# Antibody variants against a bacterial nuclease domain

The target was the bacterial Phage-Barnase-EndoU-ColicinE5/D-RelE like nuclease 3 domain-containing protein.

Target sequence: MRGLEAALEETLRHPTLVIESRADALVRLNYRFHTQTRVGDKWLRVAVKYALEDTFVVTAYLTERPKIGRQVWPIK

Starting antibody Fv, numbered sequentially along each chain: VH: EVKLEESGGGLVQPGGSMKLSCAASGFTFSEYWMNWVRQSPEKGLEWVAEIRSKKGKGAIYYAESVKERFTILRDDSKSSVYLQMNSLRAEDTGIYYCSRINHDPYPDQSYGMDVWGAGTTVTVSS VL: DIQMTQSPTSLSASVGETVTITCRTSENVDGDLTWYQQKQGKSPQVLVYNAKNLEDGVPSRFSGSGSGTQYSLKINSLQPEDFGTYYCQHTWDTPYTFGGGTKLEIK

Backbone model:
């Protein structure tokens, strides 16, 4: 089942790419490519904020390509 | 009222220097990415430089045509951004606008340059 | 650098007509594209951001569309106040390149 919750969890557990946000160095953009979404084959971006005492998902949405930024994972 | 106001333009000889200033008011200046954009009849609108917020590590970028000649600076305590222009050339002639990028830091999404100043004219005479 | 090809360069149309301005990008900008209107002697003003979202206060006769490398601005039922110059710009990565502009003249 490829519901939104399952895709979000899969992206967080098994991202293929993690980028540091250009706008906030405490934010990671977790990416995973998903096939057969309602709008076609897309990347899911899950933004996670690493605040001092808490880590939380800020947003998630489908994109055509990953943002430009410092690659956090995989380590180059 | 959200406002940007440029100053410092004028006439300068080729090879000369000039410093532009942009004063901001009505918004939390330190959270925004600030830009300079210039306009001439020959080239239309041309992005010149950007300086990002502290959260974005204060990163600085230049158009290739001005790299190593221009320096963008910001002073968050004065809500101001500056453009130091050295080794000026005739092709640098134009109207220089200060603009902010309406940028959502979550999830790093830009909504374009939503506020522009009225511009200040730079004329580099031959 | 991402090249922005805007067409047409100039356009004349009558009040009440519908016009479309296009912007092609040399790379996929993933909808990070903004349309501006510039009236004579004024600085540019945002009309449409993120390719499709109408800025607050902009009349609904303006609409943006497109994705990937192909974008359009449509103006339905042209009004006299719509004359001016229109620009596209991407904000995918620096440099934030502008299109060459489209001068819209009302007959």

All structures, and every verdict on whether binding rose, fell or held, came from computation rather than measurement.

## Heavy-chain loops and light CDR-L1

With heavy K57R, heavy Y106R and light D30Y, predicted association deteriorated sharply relative to the template, the best design so far. Heavy K57 had formed a salt bridge with target E20, heavy Y106 had rested on target V27 and V58, and light D30 had hydrogen-bonded to the backbone of target E64. The variant could not be placed reliably, so no single replacement could be blamed.

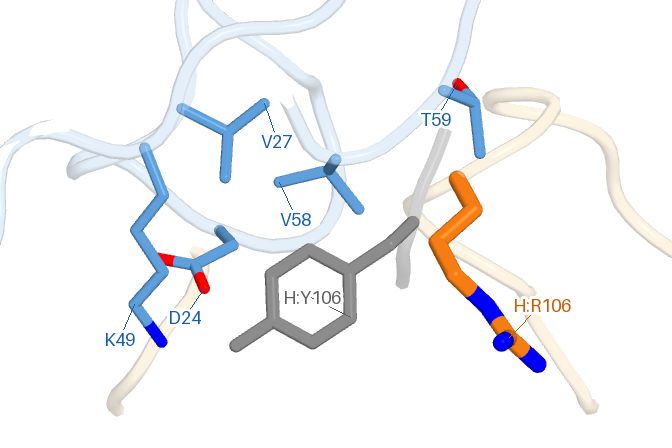
Heavy Y106R near target V27 and V58, with the old side chain gray, the new one orange and target residues blue. Each close-up shows one of several predicted models, with close polar atoms joined by dashes; the discussion ignores those that don't recur across predictions.

Swapping in heavy K57R alone gave a stronger predicted binder. This CDR-H2 arginine kept the salt bridge with target E20 and added contact with target A25, although it remained near the positive target R70. Its broad guanidinium group may have covered the site better than lysine did. This variant became the template.

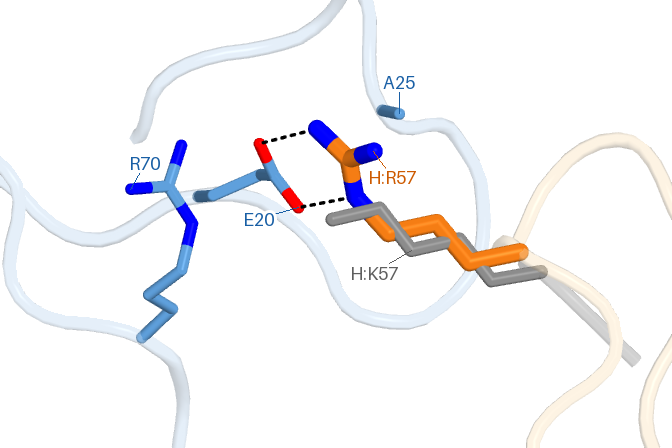
Heavy K57R with target E20, A25 and R70.

The computed consequence of heavy K55L, light N28H and light D30Y was greatly weakened binding. Heavy K55 had lain against target D24, light N28 had hydrogen-bonded to target E64 and R65, and light D30 had touched target E64. No dependable pose emerged. Light D30Y was common to both steep declines, which made it suspect without isolating it.

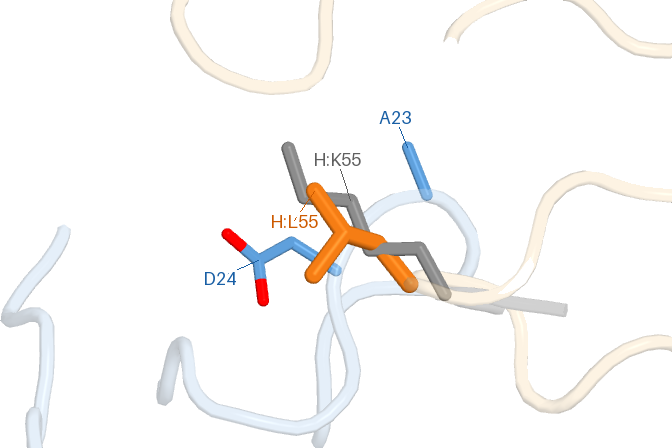
Heavy K55L beside target A23 and D24.

## Around CDR-L3 and CDR-H3

Light T94Y probably left the antibody binding less tightly, according to the prediction. The threonine, in CDR-L3, had made no stable target contact, and the tyrosine variant's placement was uncertain, so contacts could not explain the decline.

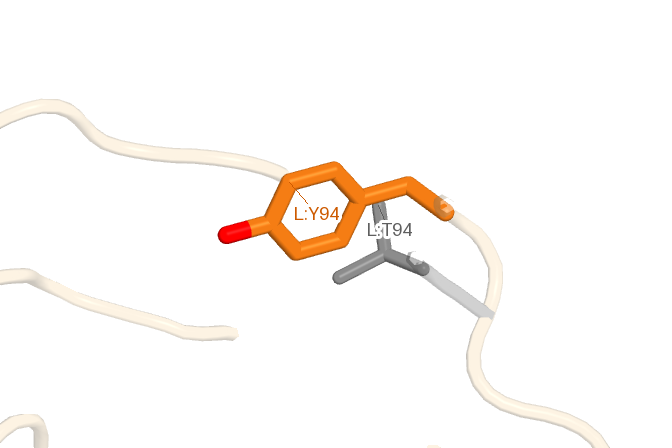
Light T94Y, with no target residue close enough to be drawn.

With heavy Y106N and light D93S, modelled association seemed to hold. The smaller heavy N106 still reached target V58 but lost target V27, while light S93 only grazed target I68, which the aspartate had rested against. Heavy P105 and D108 also lost contact with target D24 and K67, respectively. Both original side chains thus appeared dispensable, but the template was kept.

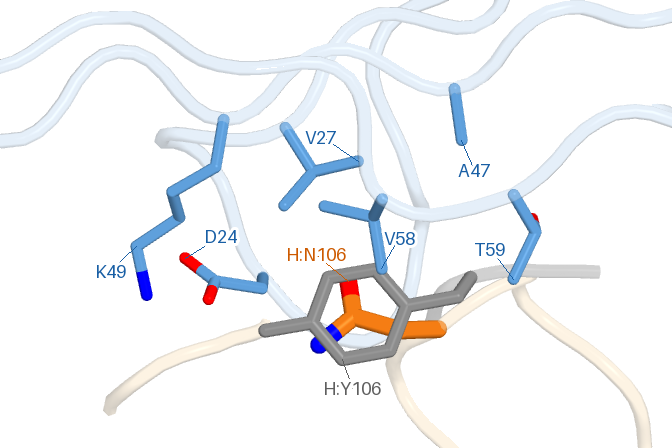
Heavy Y106N near target V27, A47 and V58.

Swapping in light D30E and D93Y produced a weaker predicted binder. The longer light E30 gained hydrogen bonds to target T63 and the backbone of target E64 and R65, and light Y93 maintained contact with target I68. However, light N28 lost its hydrogen bond to target E64, and heavy K55 no longer leaned on target D24. These losses may have outweighed the local gains.

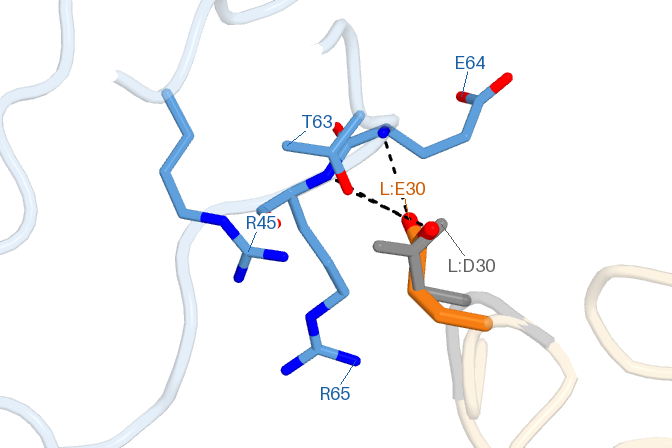
Light D30E with target T63, E64 and R65.

The expected consequence of heavy Q109Y and light D93E was weakened binding. Heavy Y109, like the glutamine, only brushed target Y61 and K67, while light E93 loosened the contact with target I68. Serine at light 93 had loosened it too without an overall penalty, so the contacts left this result unexplained.

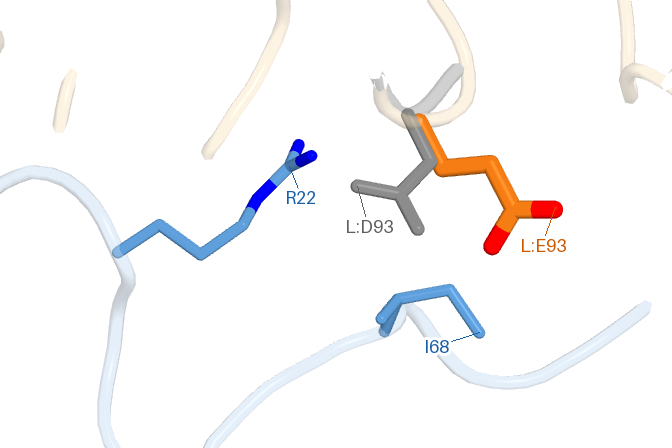
Light D93E near target R22 and I68.

## The loop around target R22 and its neighbors

Heavy W33F, K55R and D108N probably left the antibody binding more tightly in the model. Heavy F33, in CDR-H1, retained contact with target R22 and A23. Heavy R55 kept the backbone hydrogen bond to target A25 and added a salt bridge with target D24, despite approaching the positive target K49. Heavy N108 traded a salt bridge with target R22 for hydrogen bonds to that residue's backbone and to target S21.

Elsewhere, heavy H103 reached target R22 and light D30 hydrogen-bonded to target T63, while light W92 lost target I68. The new polar pairings may have helped, but credit belonged to the three replacements together, and all entered the template.

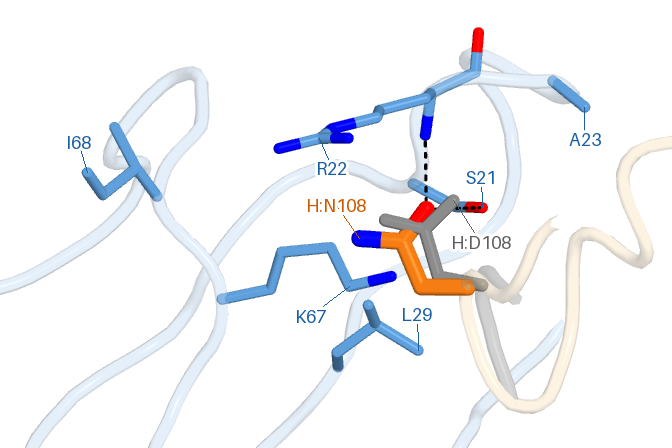
Heavy D108N among target S21, R22, L29 and K67.

With heavy Q109I and light T94Y, predicted association improved, and both were carried forward. Heavy I109 gave up the glutamine's faint contact with target K67, and light Y94 merely skimmed target R22. Larger changes occurred nearby: heavy P107 settled against target L29, R45 and K67, while heavy N108 lost its bond to target S21. Heavy H103 and P105 let go of target A23 and D24, respectively.

The benefit may therefore have come from a repositioned CDR-H3. Light T94Y had been unfavorable alone in an earlier template, so its effect seemed to depend on context.

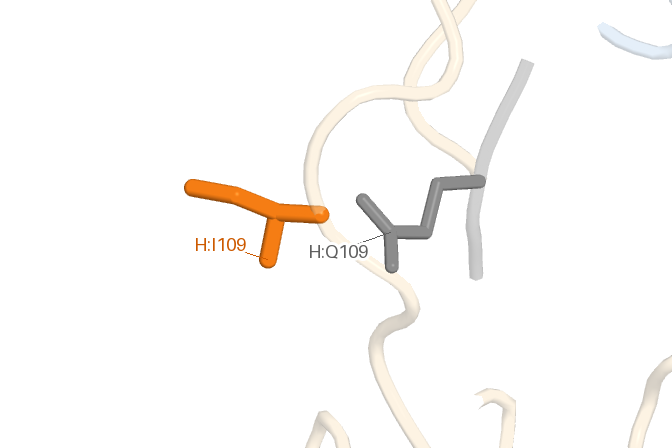
Heavy Q109I, with the old binder laid onto the new pose and no target residue close enough to be drawn.

Swapping in heavy G56I, light D30T and light D32Y gave a far weaker predicted binder, with no trustworthy pose. Heavy G56 had sat at the edge of target R22 and A23, light D30 had bonded to target T63, and light D32 had formed a salt bridge with target K67. Crowding at the glycine or loss of that charge pair could have been responsible.

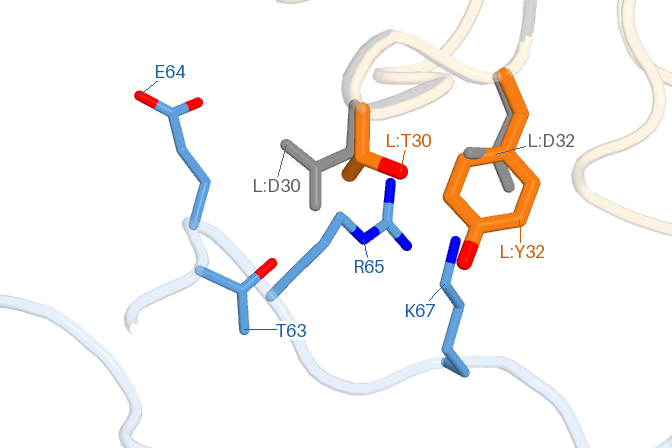
Light D30T and D32Y near target T63, E64, R65 and K67, with the variant laid onto the earlier design's pose.

## The target strands and flanking loops

The computed consequence of heavy N108W was severely weakened binding. In this template, the asparagine hydrogen-bonded to target R45 and T59 and lay against target Y61. The variant had no reliable pose, plausibly because a bulky indole could neither fit this space nor reproduce the amide's bonds.

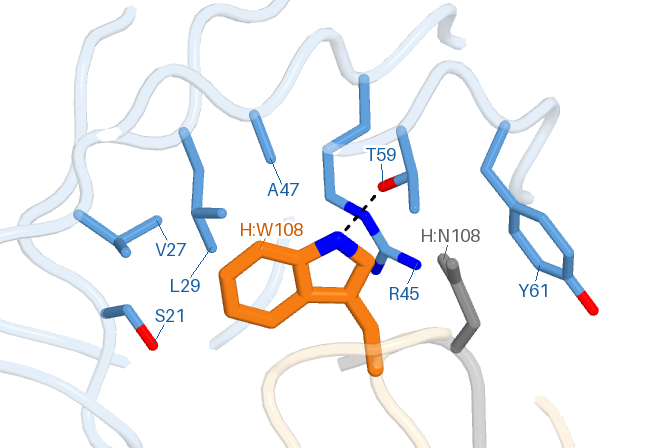
Heavy N108W among target L29, R45, T59 and Y61.

Heavy S53N probably left predicted binding about as tight as before. The CDR-H2 serine had only grazed target A23, and the asparagine made no lasting contact, consistent with a peripheral position. It was not adopted.

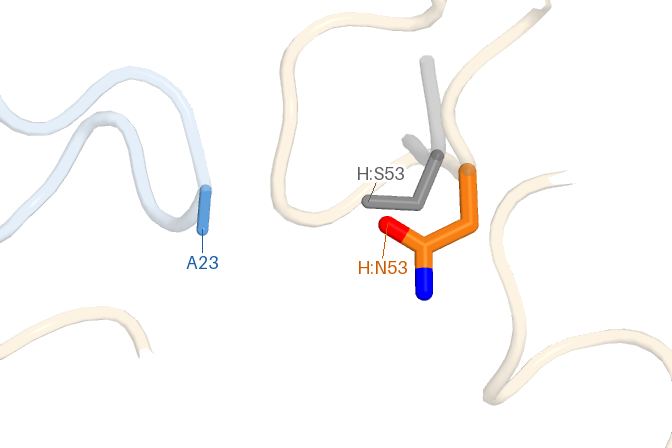
Heavy S53N near target A23.

With heavy S53N and light D30T together, modelled association seemed to hold. Heavy N53 again made no stable contact. Light T30 lay against target R65, giving up both the hydrogen bond to target T63 and the likely repulsion from target E64. Target R22 exchanged partners, losing heavy F33 and light T91 and W92 but gaining light Y94 and a salt bridge with light D93. Heavy R55 also bonded to the backbone of target A23. These changes apparently balanced, and the template stayed.

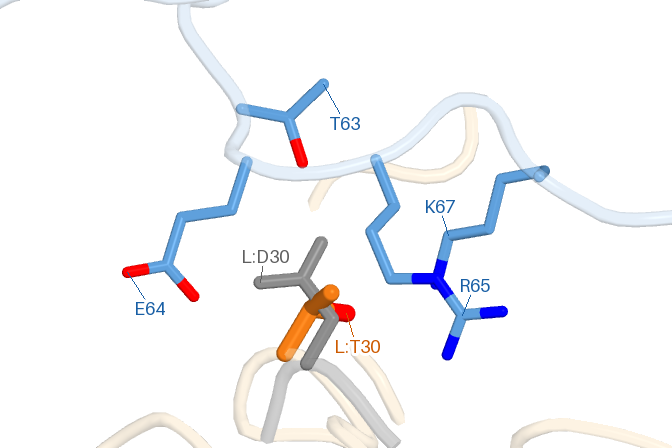
Light D30T with target T63, E64, R65 and K67.

Swapping in heavy P107D gave a binder predicted to match the template, which was retained. The aspartate preserved the proline's contacts with target L29, R45 and K67 and added a salt bridge with target R22. Heavy P105 regained target D24, but light W92 lost its backbone hydrogen bond to target R22, possibly offsetting the gains.

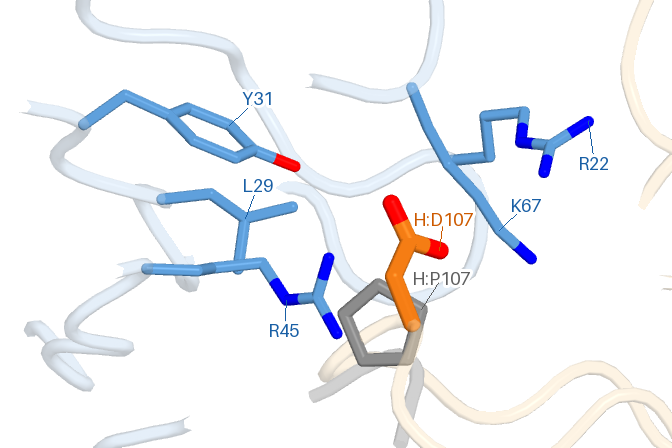
Heavy P107D among target R22, L29, R45 and K67.

The expected consequence of light D30T alone was preserved binding, and it was not adopted. Threonine again met target R65 in place of the aspartate's bond to target T63 and proximity to target E64. This tolerance suggested that heavy G56I, light D32Y or the combination had caused the earlier steep decline.

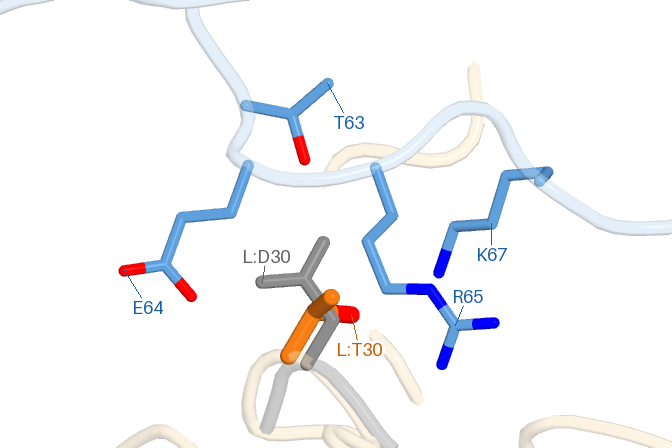
Light D30T beside target T63, E64 and R65.

## The whole interface

The best design carried heavy W33F, K55R, K57R, D108N and Q109I, plus light T94Y. It was predicted to bind far better than the starting antibody, with a confidently modelled interface.

Final sequence: VH: EVKLEESGGGLVQPGGSMKLSCAASGFTFSEYFMNWVRQSPEKGLEWVAEIRSKRGRGAIYYAESVKERFTILRDDSKSSVYLQMNSLRAEDTGIYYCSRINHDPYPNISYGMDVWGAGTTVTVSS VL: DIQMTQSPTSLSASVGETVTITCRTSENVDGDLTWYQQKQGKSPQVLVYNAKNLEDGVPSRFSGSGSGTQYSLKINSLQPEDFGTYYCQHTWDYPYTFGGGTKLEIK

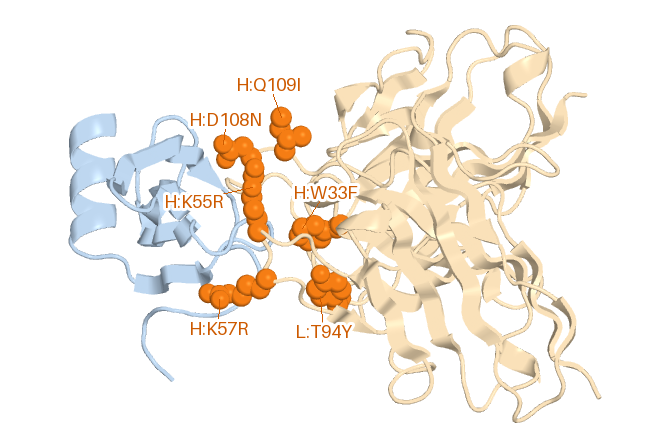
The final complex, with the target pale blue, the binder pale orange and side chains that differ from the start as orange spheres.

The predictions favored arginine at heavy 57, facing target E20 and A25, the only gain traced to a single replacement. Heavy R55 beside target D24 and the aromatic heavy F33 against target R22 and A23 were supported as part of a group. Over the target strands, the models favored a compact hydrogen-bonding residue at heavy 108 for target R45 and T59. Heavy Y106 covered target V27, A47 and V58, though asparagine was tolerated there, as was aspartate at heavy 107. Heavy I109 and light Y94 were favored as a pair, perhaps acting indirectly.

On the light chain, the favored design kept acidic E27 and D32 opposite target R65 and K67, the amide of N28 at target E64, and the broad ring of W92 across target R65 to I68. The predictions argued most clearly against tryptophan at heavy 108. They also discouraged tyrosine at light 30 or 32, isoleucine at heavy 56 and larger residues at light 93, though these were tested only in combinations.